User: The site on this bacterial UPF0033 domain-containing protein is mostly helical and mixes tyrosines and aliphatic side chains with charged and polar ones. How can an antibody Fv cover the greasy parts while satisfying their polar neighbours?

Target: MIKIDCLGYSCPIPVIKLKQKHSLIMEGEEILLVTDHNLAVENIEYYCNLNKFKCSSEEVIDGVWEITISK

Starting Fv: VH: EVQLVQSGAEVKKPGSSVKVSCKASGGSLSLKESSWVRQAPGQGLEWMGAIILALGIINYAQKFQGRVTITADESTSTAYMELSSLRSEDTAVYYCARTPFKEDSTAYWGQGTLVTVSS VL: NFMLTQPHSVSESPGKTVTISCTRSSGDIGDHYVQWYQQRPGSAPTTVIYESSKRPSGVPDRFSGSIDSSSNSASLTISGLKTEDEADYYCQSSDVFTPLGIFGGGTKLTVL

Structure prediction before any mutation:
């Protein structure tokens, strides 16, 4: 599992950081991405849909989301 | 409900540039992606490139790298494709294909723009 | 690098079923979504299948899309064939880097 810490980063930076791991996801790595921007959650879900990645998000505390991404 | 209207046909000389517009109206005006595809007479569909602003993606087919520029203006719901250094082989119908934001993953197609490059 | 290979032409009688194949040369076709477009002579393409098997609103349910991992191919199936279905059909496979990217060469469907 690879963790991507995106706290404090606004769009499009969380998606950019996820894209840098794209080949690893295709190889079967699981990603945990943490963000405090709701729009980033929506854009990451869009990215995952485009690539047929499994994507689940959970607001773990108020204003902070954890997103699990896998092939 | 989403309608894509492209700019009109153009006749160009070799070595010039063309800029084709693609305006969206109806339905949701927020569009996620804009792709440009061309079709030479009697030929198949050829992808040129795409822009997805929300994801920070602007990508061009290698064949057009350096000659094509794709932009989008969200305030007017309009995408643009500019092709420079035109040659006779660039004579084609140019299509935009765009996907609405959030509701529909399907692409909608513009009516096409005939660009004729003749000496 | 990969290619999508379609038969150049197919034909079938009204009321029958036709299947148009789209074979991927390398990589797993199931790792990406496949779209199908219909283009009538002189007209812009329209989407008949997206996300491999879904139909846009207004596309009849006699159009269906499927993936076969064993042959590494996608298929467009048209049942209850009508003369209005006579058109060119293109498959297309995409990813985040090439939305509406690689197209198949196209298949001319003739309804006799």
């Amino acid at each position: 599992m690879i963790k991507i810490d995106c706290l404090g980063y606004s769009c499009p930076i969380p998606v950019i950081k996820l894209k840098q791991k794209h080949s690893l996801i295709m190889e079967g790595e699981e990603i945990l991405l943490v963000t405090d921007h709701n729009l980033a959650v929506e854009n990451i879900e869009y990215y995952c849909n485009l690539n047929k990645f499994k994507c689940s998000s959970e607001e773990v505390i108020d204003g902070v989301w954890e997103i699990t991404i896998s092939k | 409900e989403v309608q894509l209207v492209q700019s009109g046909a153009e006749v160009k000389k070799p070595g010039s540039s063309v800029k084709v517009s693609c305006k969206a109206s109806g339905g949701s005006l927020s569009l996620k992606e804009s792709s440009w595809v061309r079709q030479a007479p009697g030929q198949g569909l050829e992808w040129m490139g795409a822009i997805i602003l929300a994801l920070g993606i602007i990508n061009y087919a290698q064949k057009f790298q350096g000659r094509v520029t794709i932009t989008a203006d969200e305030s007017t719901s309009t995408a643009y494709m500019e092709l420079s250094s035109l040659r006779s082989e660039d004579t084609a119908v140019y299509y935009c294909a765009r996907t609405p934001f959030k509701e529909d993953s399907t692409a909608y197609w513009g009516q096409g723009t005939l660009v004729t490059v003749s000496s | 690098n990969f290619m999508l290979t379609q038969p150049h032409s197919v034909s079938e009688s009204p009321g029958k079923t036709v299947t148009i194949s789209c074979t991927r040369s390398s990589g797993d076709i199931g790792d990406h979504y496949v779209q199908w477009y219909q283009q009538r002579p002189g007209s812009a393409p329209t989407t008949v299948i997206y996300e491999s098997s879904k139909r846009p609103s207004g596309v009849p349910d006699r159009f269906s899309g499927s993936i076969d991992s064993s042959s590494n191919s996608a298929s467009l199936t048209i049942s209850g064939l009508k003369t209005e279905d006579e058109a060119d059909y293109y498959c297309q496979s995409s990813d985040v880097f090439t939305p509406l990217g690689i197209f198949g060469g196209g298949t001319k469907l003739t309804v006799l």

Reply: We can compare each variant with the template, the best design so far. All structures and binding effects here are computed rather than measured. H: and L: mark the binder's heavy and light chains, and unprefixed residues belong to the target. Numbering is sequential along each chain, not by an antibody scheme.

User: Is H:leucine 55 to methionine an upgrade?

Reply: No, a predicted downgrade. In CDR-H2, H:Leu55 rests against Val15, Asn43, Tyr46 and Tyr47. Flexible methionine may fill that space less well, but the variant has no reliable pose to confirm this.

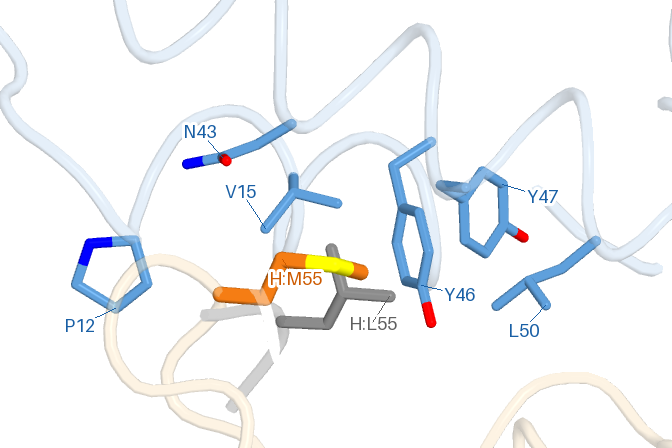
H:leucine 55 to methionine near Val15, Asn43, Tyr46 and Tyr47, with the old side chain gray, the new one orange and target residues blue. Each close-up shows one of several predicted models, with close polar atoms joined by dashes; the text follows the consensus of the predictions, so the two can differ.

User: Where does L:tyrosine 33 to aspartate land relative to the template?

Reply: Below it in the predictions. The CDR-L1 tyrosine lies against Lys52. Aspartate could in principle pair with that lysine, but no dependable pose emerges, and lost packing may be the cost.

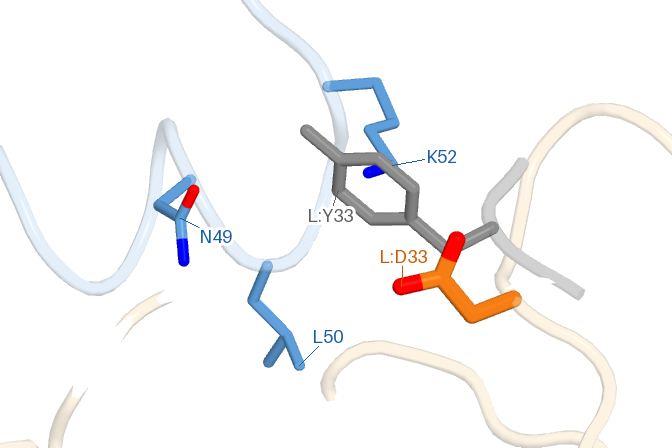
L:tyrosine 33 to aspartate, with Asn49, Leu50 and Lys52.

User: Say what H:lysine 32 to aspartate does to the interaction.

Reply: It is predicted to loosen it. H:Lys32 in CDR-H1 leans on Tyr46, which a short acid would probably struggle to do. The variant's placement is uncertain.

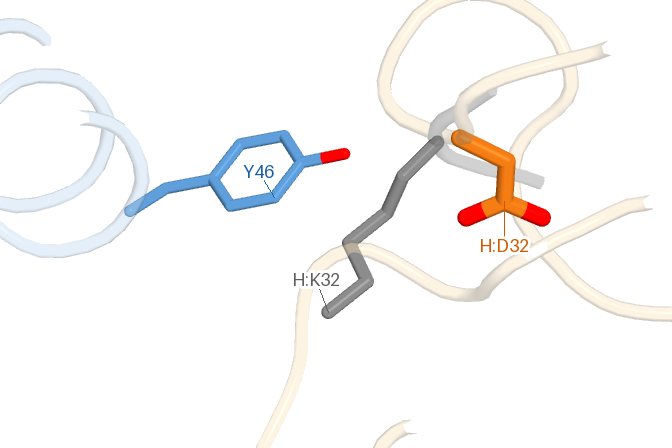
H:lysine 32 to aspartate beside Tyr46, with the variant laid onto the template's pose.

User: Is L:valine 96 to alanine likely to make the binder stickier?

Reply: No, predicted binding is about unchanged. This CDR-L3 position keeps His22 but loses Tyr47 and a backbone hydrogen bond to Asn51, while H:Leu55 loses Val15 and Asn43. New packing may compensate: H:Ala54 meets Asn43 and Tyr46, and H:Phe101 meets Glu42. The template keeps valine.

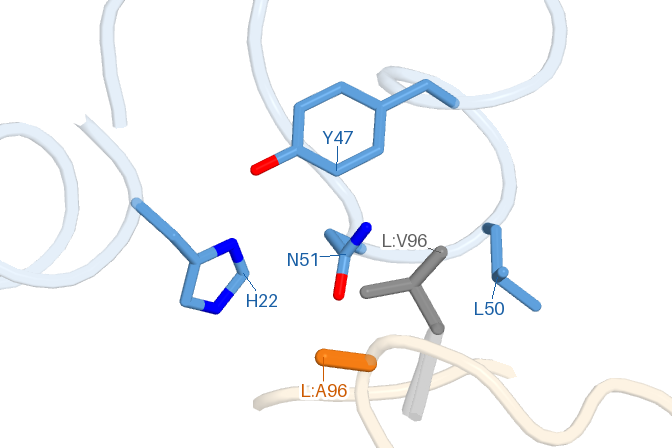
L:valine 96 to alanine, with His22, Tyr47 and Asn51.

User: Is the interaction likely to be reinforced by L:serine 52 to aspartate?

Reply: Yes, it is modelled as reinforced. The CDR-L2 serine has no consistent partner, whereas aspartate forms a salt bridge with the target's Lys52, the likely source of the gain. L:Tyr33 also picks up Asn49. This variant becomes the template.

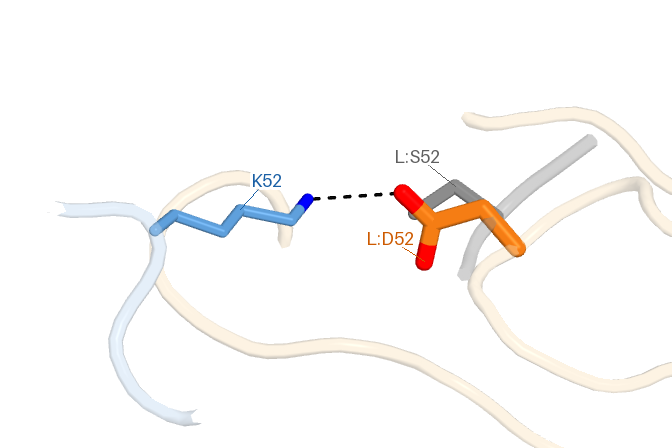
L:serine 52 to aspartate beside the target's Lys52.

User: Is H:glutamate 33 to alanine an upgrade?

Reply: Yes, a predicted upgrade, and it carries forward. Both residues only graze Tyr46 from CDR-H1, so the contacts don't explain it. Removing a charge beside a hydrophobic patch may lower the cost of shedding water.

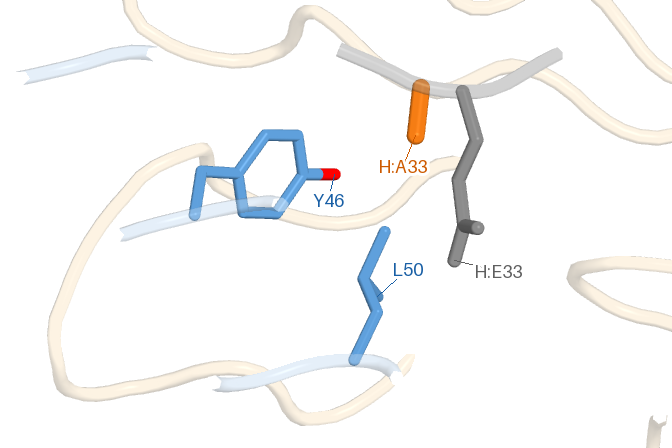
H:glutamate 33 to alanine, with Tyr46 and Leu50.

User: Where does L:glutamate 51 to leucine land?

Reply: Below the template, as computed. The CDR-L2 glutamate brushes Asn49, and leucine finds no lasting contact. So small a difference leaves the cause unclear.

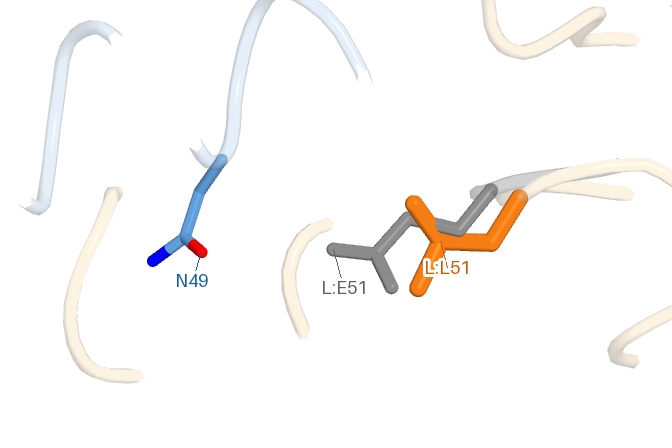
L:glutamate 51 to leucine, with Asn49.

User: What does L:aspartate 31 to leucine do to the interaction?

Reply: It is expected to loosen it. Both residues touch Met26 from CDR-L1, but only aspartate forms a salt bridge with Lys71, suggesting that the charge matters here.

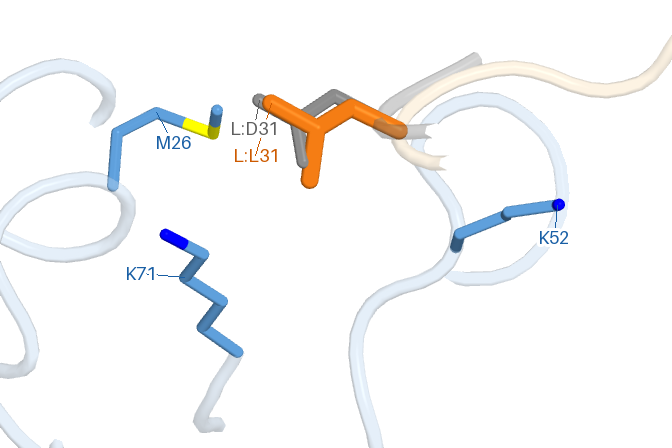
L:aspartate 31 to leucine, with Met26, Lys52 and Lys71.

User: Is H:leucine 55 to threonine likely to make the binder stickier?

Reply: No, it is predicted to be far less sticky. Threonine touches Cys11 and Asn43, giving up Val15, both tyrosines and the backbone hydrogen bond that leucine makes to Lys19 in this template. The binder shifts, bringing H:Ala33 onto Tyr46, H:Ile57 onto Pro12 and H:Phe101 onto Glu45, but breaking the bridge from L:Asp31 to Lys71. Threonine seems too small and polar for this spot.

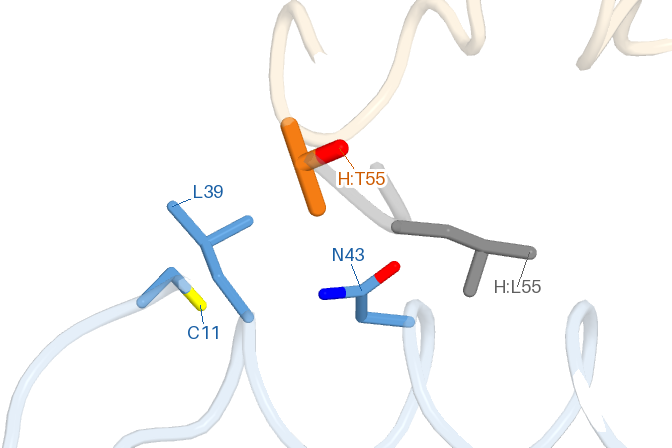
H:leucine 55 to threonine near Cys11, Leu39 and Asn43, with the old binder laid onto the new pose.

User: Is the current template's interaction likely to be reinforced by L:tyrosine 33 to aspartate?

Reply: No, the prediction has it severely undermined. Tyrosine still lies against Lys52, while the variant cannot be placed with confidence. Another acid may be unwelcome with L:Asp52 already engaging that lysine, though this is conjecture.

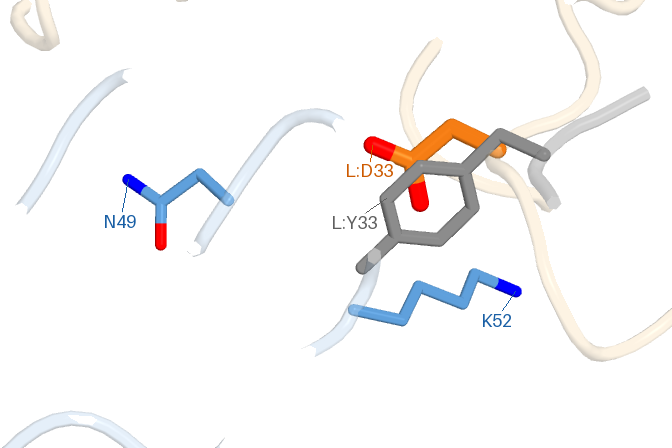
L:tyrosine 33 to aspartate, with Asn49 and Lys52.

User: Is H:glycine 56 to valine an upgrade?

Reply: Yes, a large predicted upgrade. Glycine in CDR-H2 only skims Pro12 and Lys19. Valine nestles against Pro12 and Ile16, and its backbone hydrogen-bonds to Lys19. Covering this hydrophobic surface apparently outweighs H:Leu55 losing Val15. The edit joins the template.

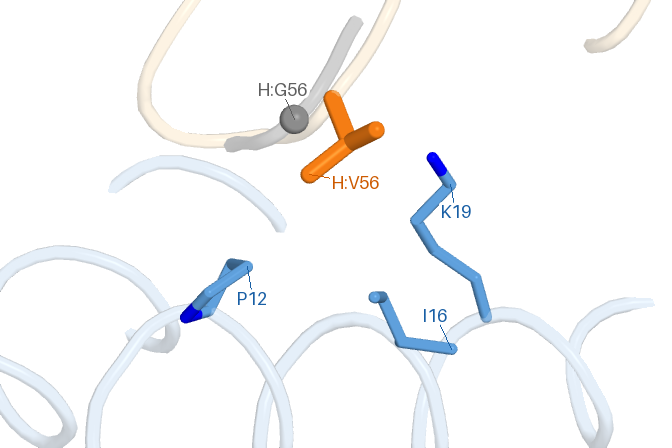
H:glycine 56 to valine, with Pro12, Ile16 and Lys19.

User: Where does L:tyrosine 33 to phenylalanine land?

Reply: On par, by prediction. The ring stays against Lys52 and also meets Asn49, so the hydroxyl looks dispensable. The template retains tyrosine.

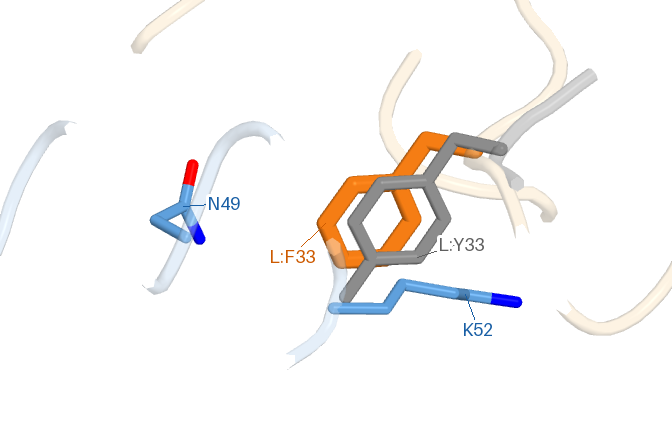
L:tyrosine 33 to phenylalanine, with Asn49 and Lys52.

User: Say what L:tyrosine 33 to leucine does.

Reply: Nothing notable; the modelled interaction holds. Leucine keeps Lys52 and adds Leu50. Elsewhere, L:His32 gains a backbone hydrogen bond to Lys52, and H:Phe101 loses Tyr46. A sizeable nonpolar side chain seems sufficient, even without a ring. The template stays.

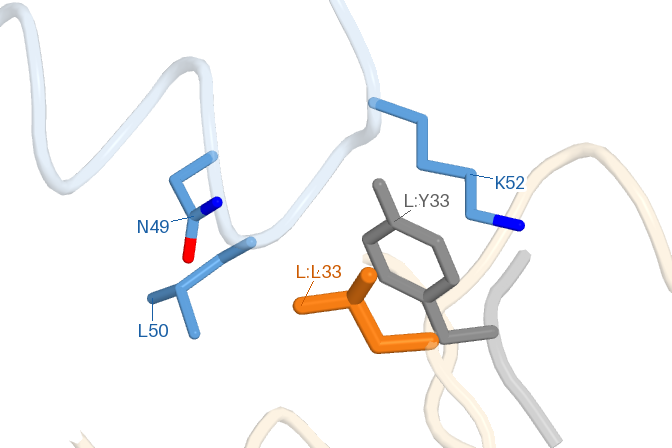
L:tyrosine 33 to leucine, with Asn49, Leu50 and Lys52.

User: Is H:leucine 55 to isoleucine likely to make the binder stickier?

Reply: No, it is expected to be less sticky. Isoleucine preserves the Lys19 hydrogen bond and the packing with Asn43, Tyr46 and Tyr47, and even adds Val15, so the contacts don't account for the drop. With methionine and threonine also losing, leucine's particular shape may matter.

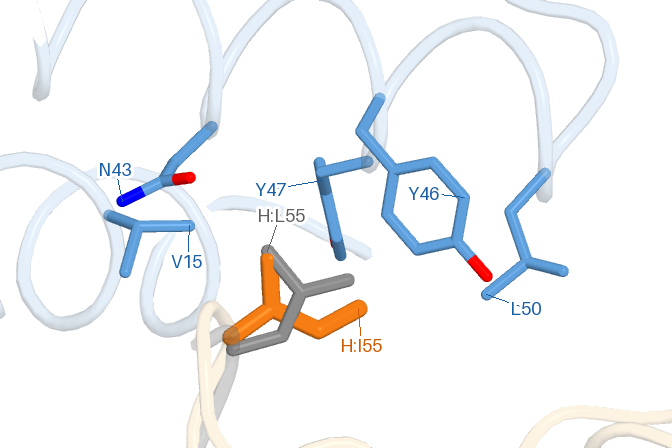
H:leucine 55 to isoleucine, with Val15, Asn43, Tyr46 and Tyr47.

User: Is H:alanine 54 to aspartate likely to reinforce the interaction?

Reply: No, it is predicted to undermine it badly. The CDR-H2 alanine lightly touches Pro12, Val15 and Asn43. Aspartate contacts Leu39 and sits near Glu42, which probably repels it. In the shifted pose, H:Leu55 loses Tyr47 and its Lys19 hydrogen bond, and H:Val56 leaves Pro12. H:Leu55 regains Val15 and L:Phe97 reaches Lys19 and Tyr47, apparently without making up the loss.

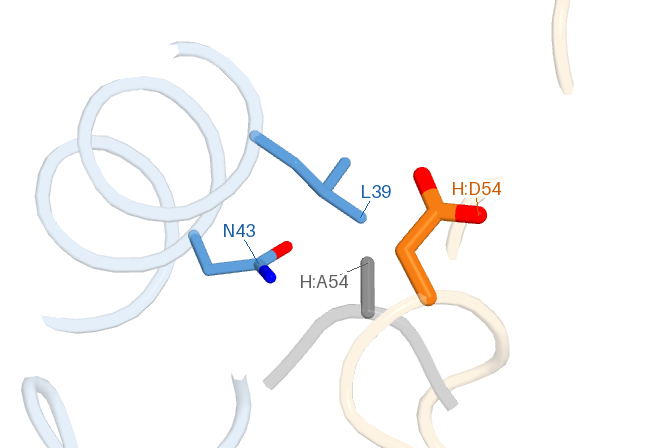
H:alanine 54 to aspartate near Leu39 and Asn43, with the old binder laid onto the new pose.

User: Is L:histidine 32 to asparagine an upgrade?

Reply: No, more of a predicted sidegrade, and it is not kept. Histidine grazes Lys52, and asparagine grazes both Leu50 and Lys52. Neither side chain seems to contribute much at this CDR-L1 position.

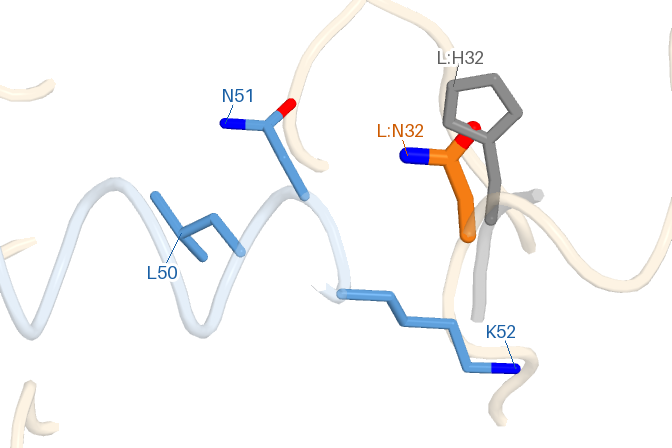
L:histidine 32 to asparagine, with Leu50, Asn51 and Lys52.

User: Where does L:tyrosine 33 to aspartate land against the present template?

Reply: Below it, as modelled. Here aspartate keeps contact with Lys52 and adds a salt bridge to it, yet still trails tyrosine. Since phenylalanine and leucine hold level while aspartate loses on every template tried, nonpolar bulk appears more useful here than charge.

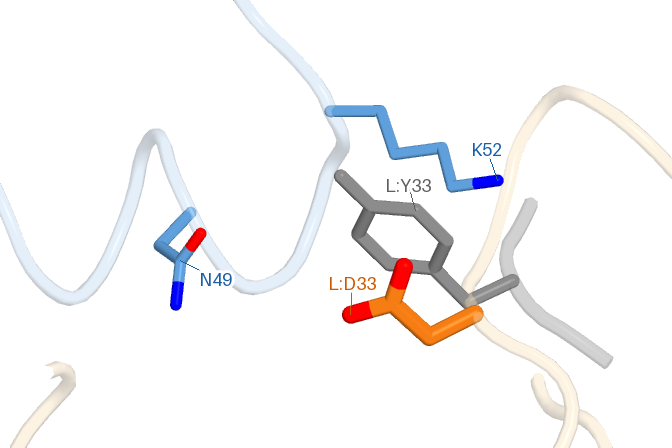
L:tyrosine 33 to aspartate beside Asn49 and Lys52.

User: Which design comes out best overall?

Reply: The one combining L:serine 52 to aspartate, H:glutamate 33 to alanine and H:glycine 56 to valine. Its predicted binding is far better than the start's, and its interface is modelled with confidence.

Final Fv: VH: EVQLVQSGAEVKKPGSSVKVSCKASGGSLSLKASSWVRQAPGQGLEWMGAIILALVIINYAQKFQGRVTITADESTSTAYMELSSLRSEDTAVYYCARTPFKEDSTAYWGQGTLVTVSS VL: NFMLTQPHSVSESPGKTVTISCTRSSGDIGDHYVQWYQQRPGSAPTTVIYEDSKRPSGVPDRFSGSIDSSSNSASLTISGLKTEDEADYYCQSSDVFTPLGIFGGGTKLTVL

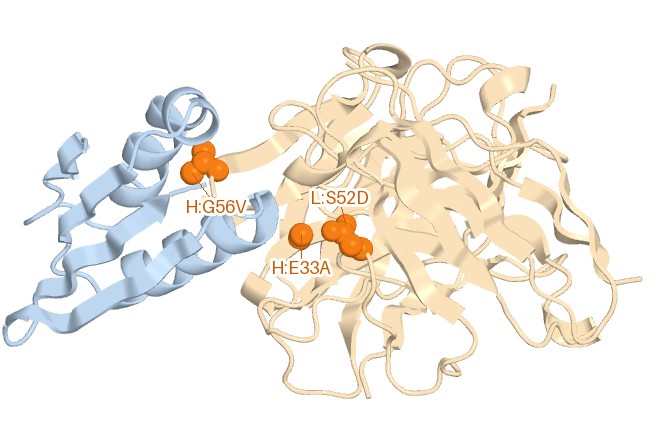
The whole final complex, with the target pale blue, the binder pale orange and side chains that differ from the start as orange spheres.

User: What does this target want from a binder?

Reply: The predictions favor a closely fitted hydrophobic CDR-H2, with leucine at H:55 against Asn43, Tyr46 and Tyr47, valine at H:56 against Pro12 and Ile16, and both backbones hydrogen-bonded to Lys19. H:Lys32, H:Ile52 and H:Phe101 also gather around Tyr46, where alanine suits H:33 better than glutamate.

On the light chain, they favor aspartates at L:31 and L:52, paired with the target's Lys71 and Lys52 respectively. Lys52 also takes a backbone hydrogen bond from L:Gly30 and packing from tyrosine, phenylalanine or leucine at L:33. Valine or alanine serves at L:96 against His22.

They disfavor aspartate at H:32, at L:33, and at H:54 near Glu42, along with leucine in place of the acids at L:31 and L:51. At H:55, even close relatives of leucine are predicted to weaken binding.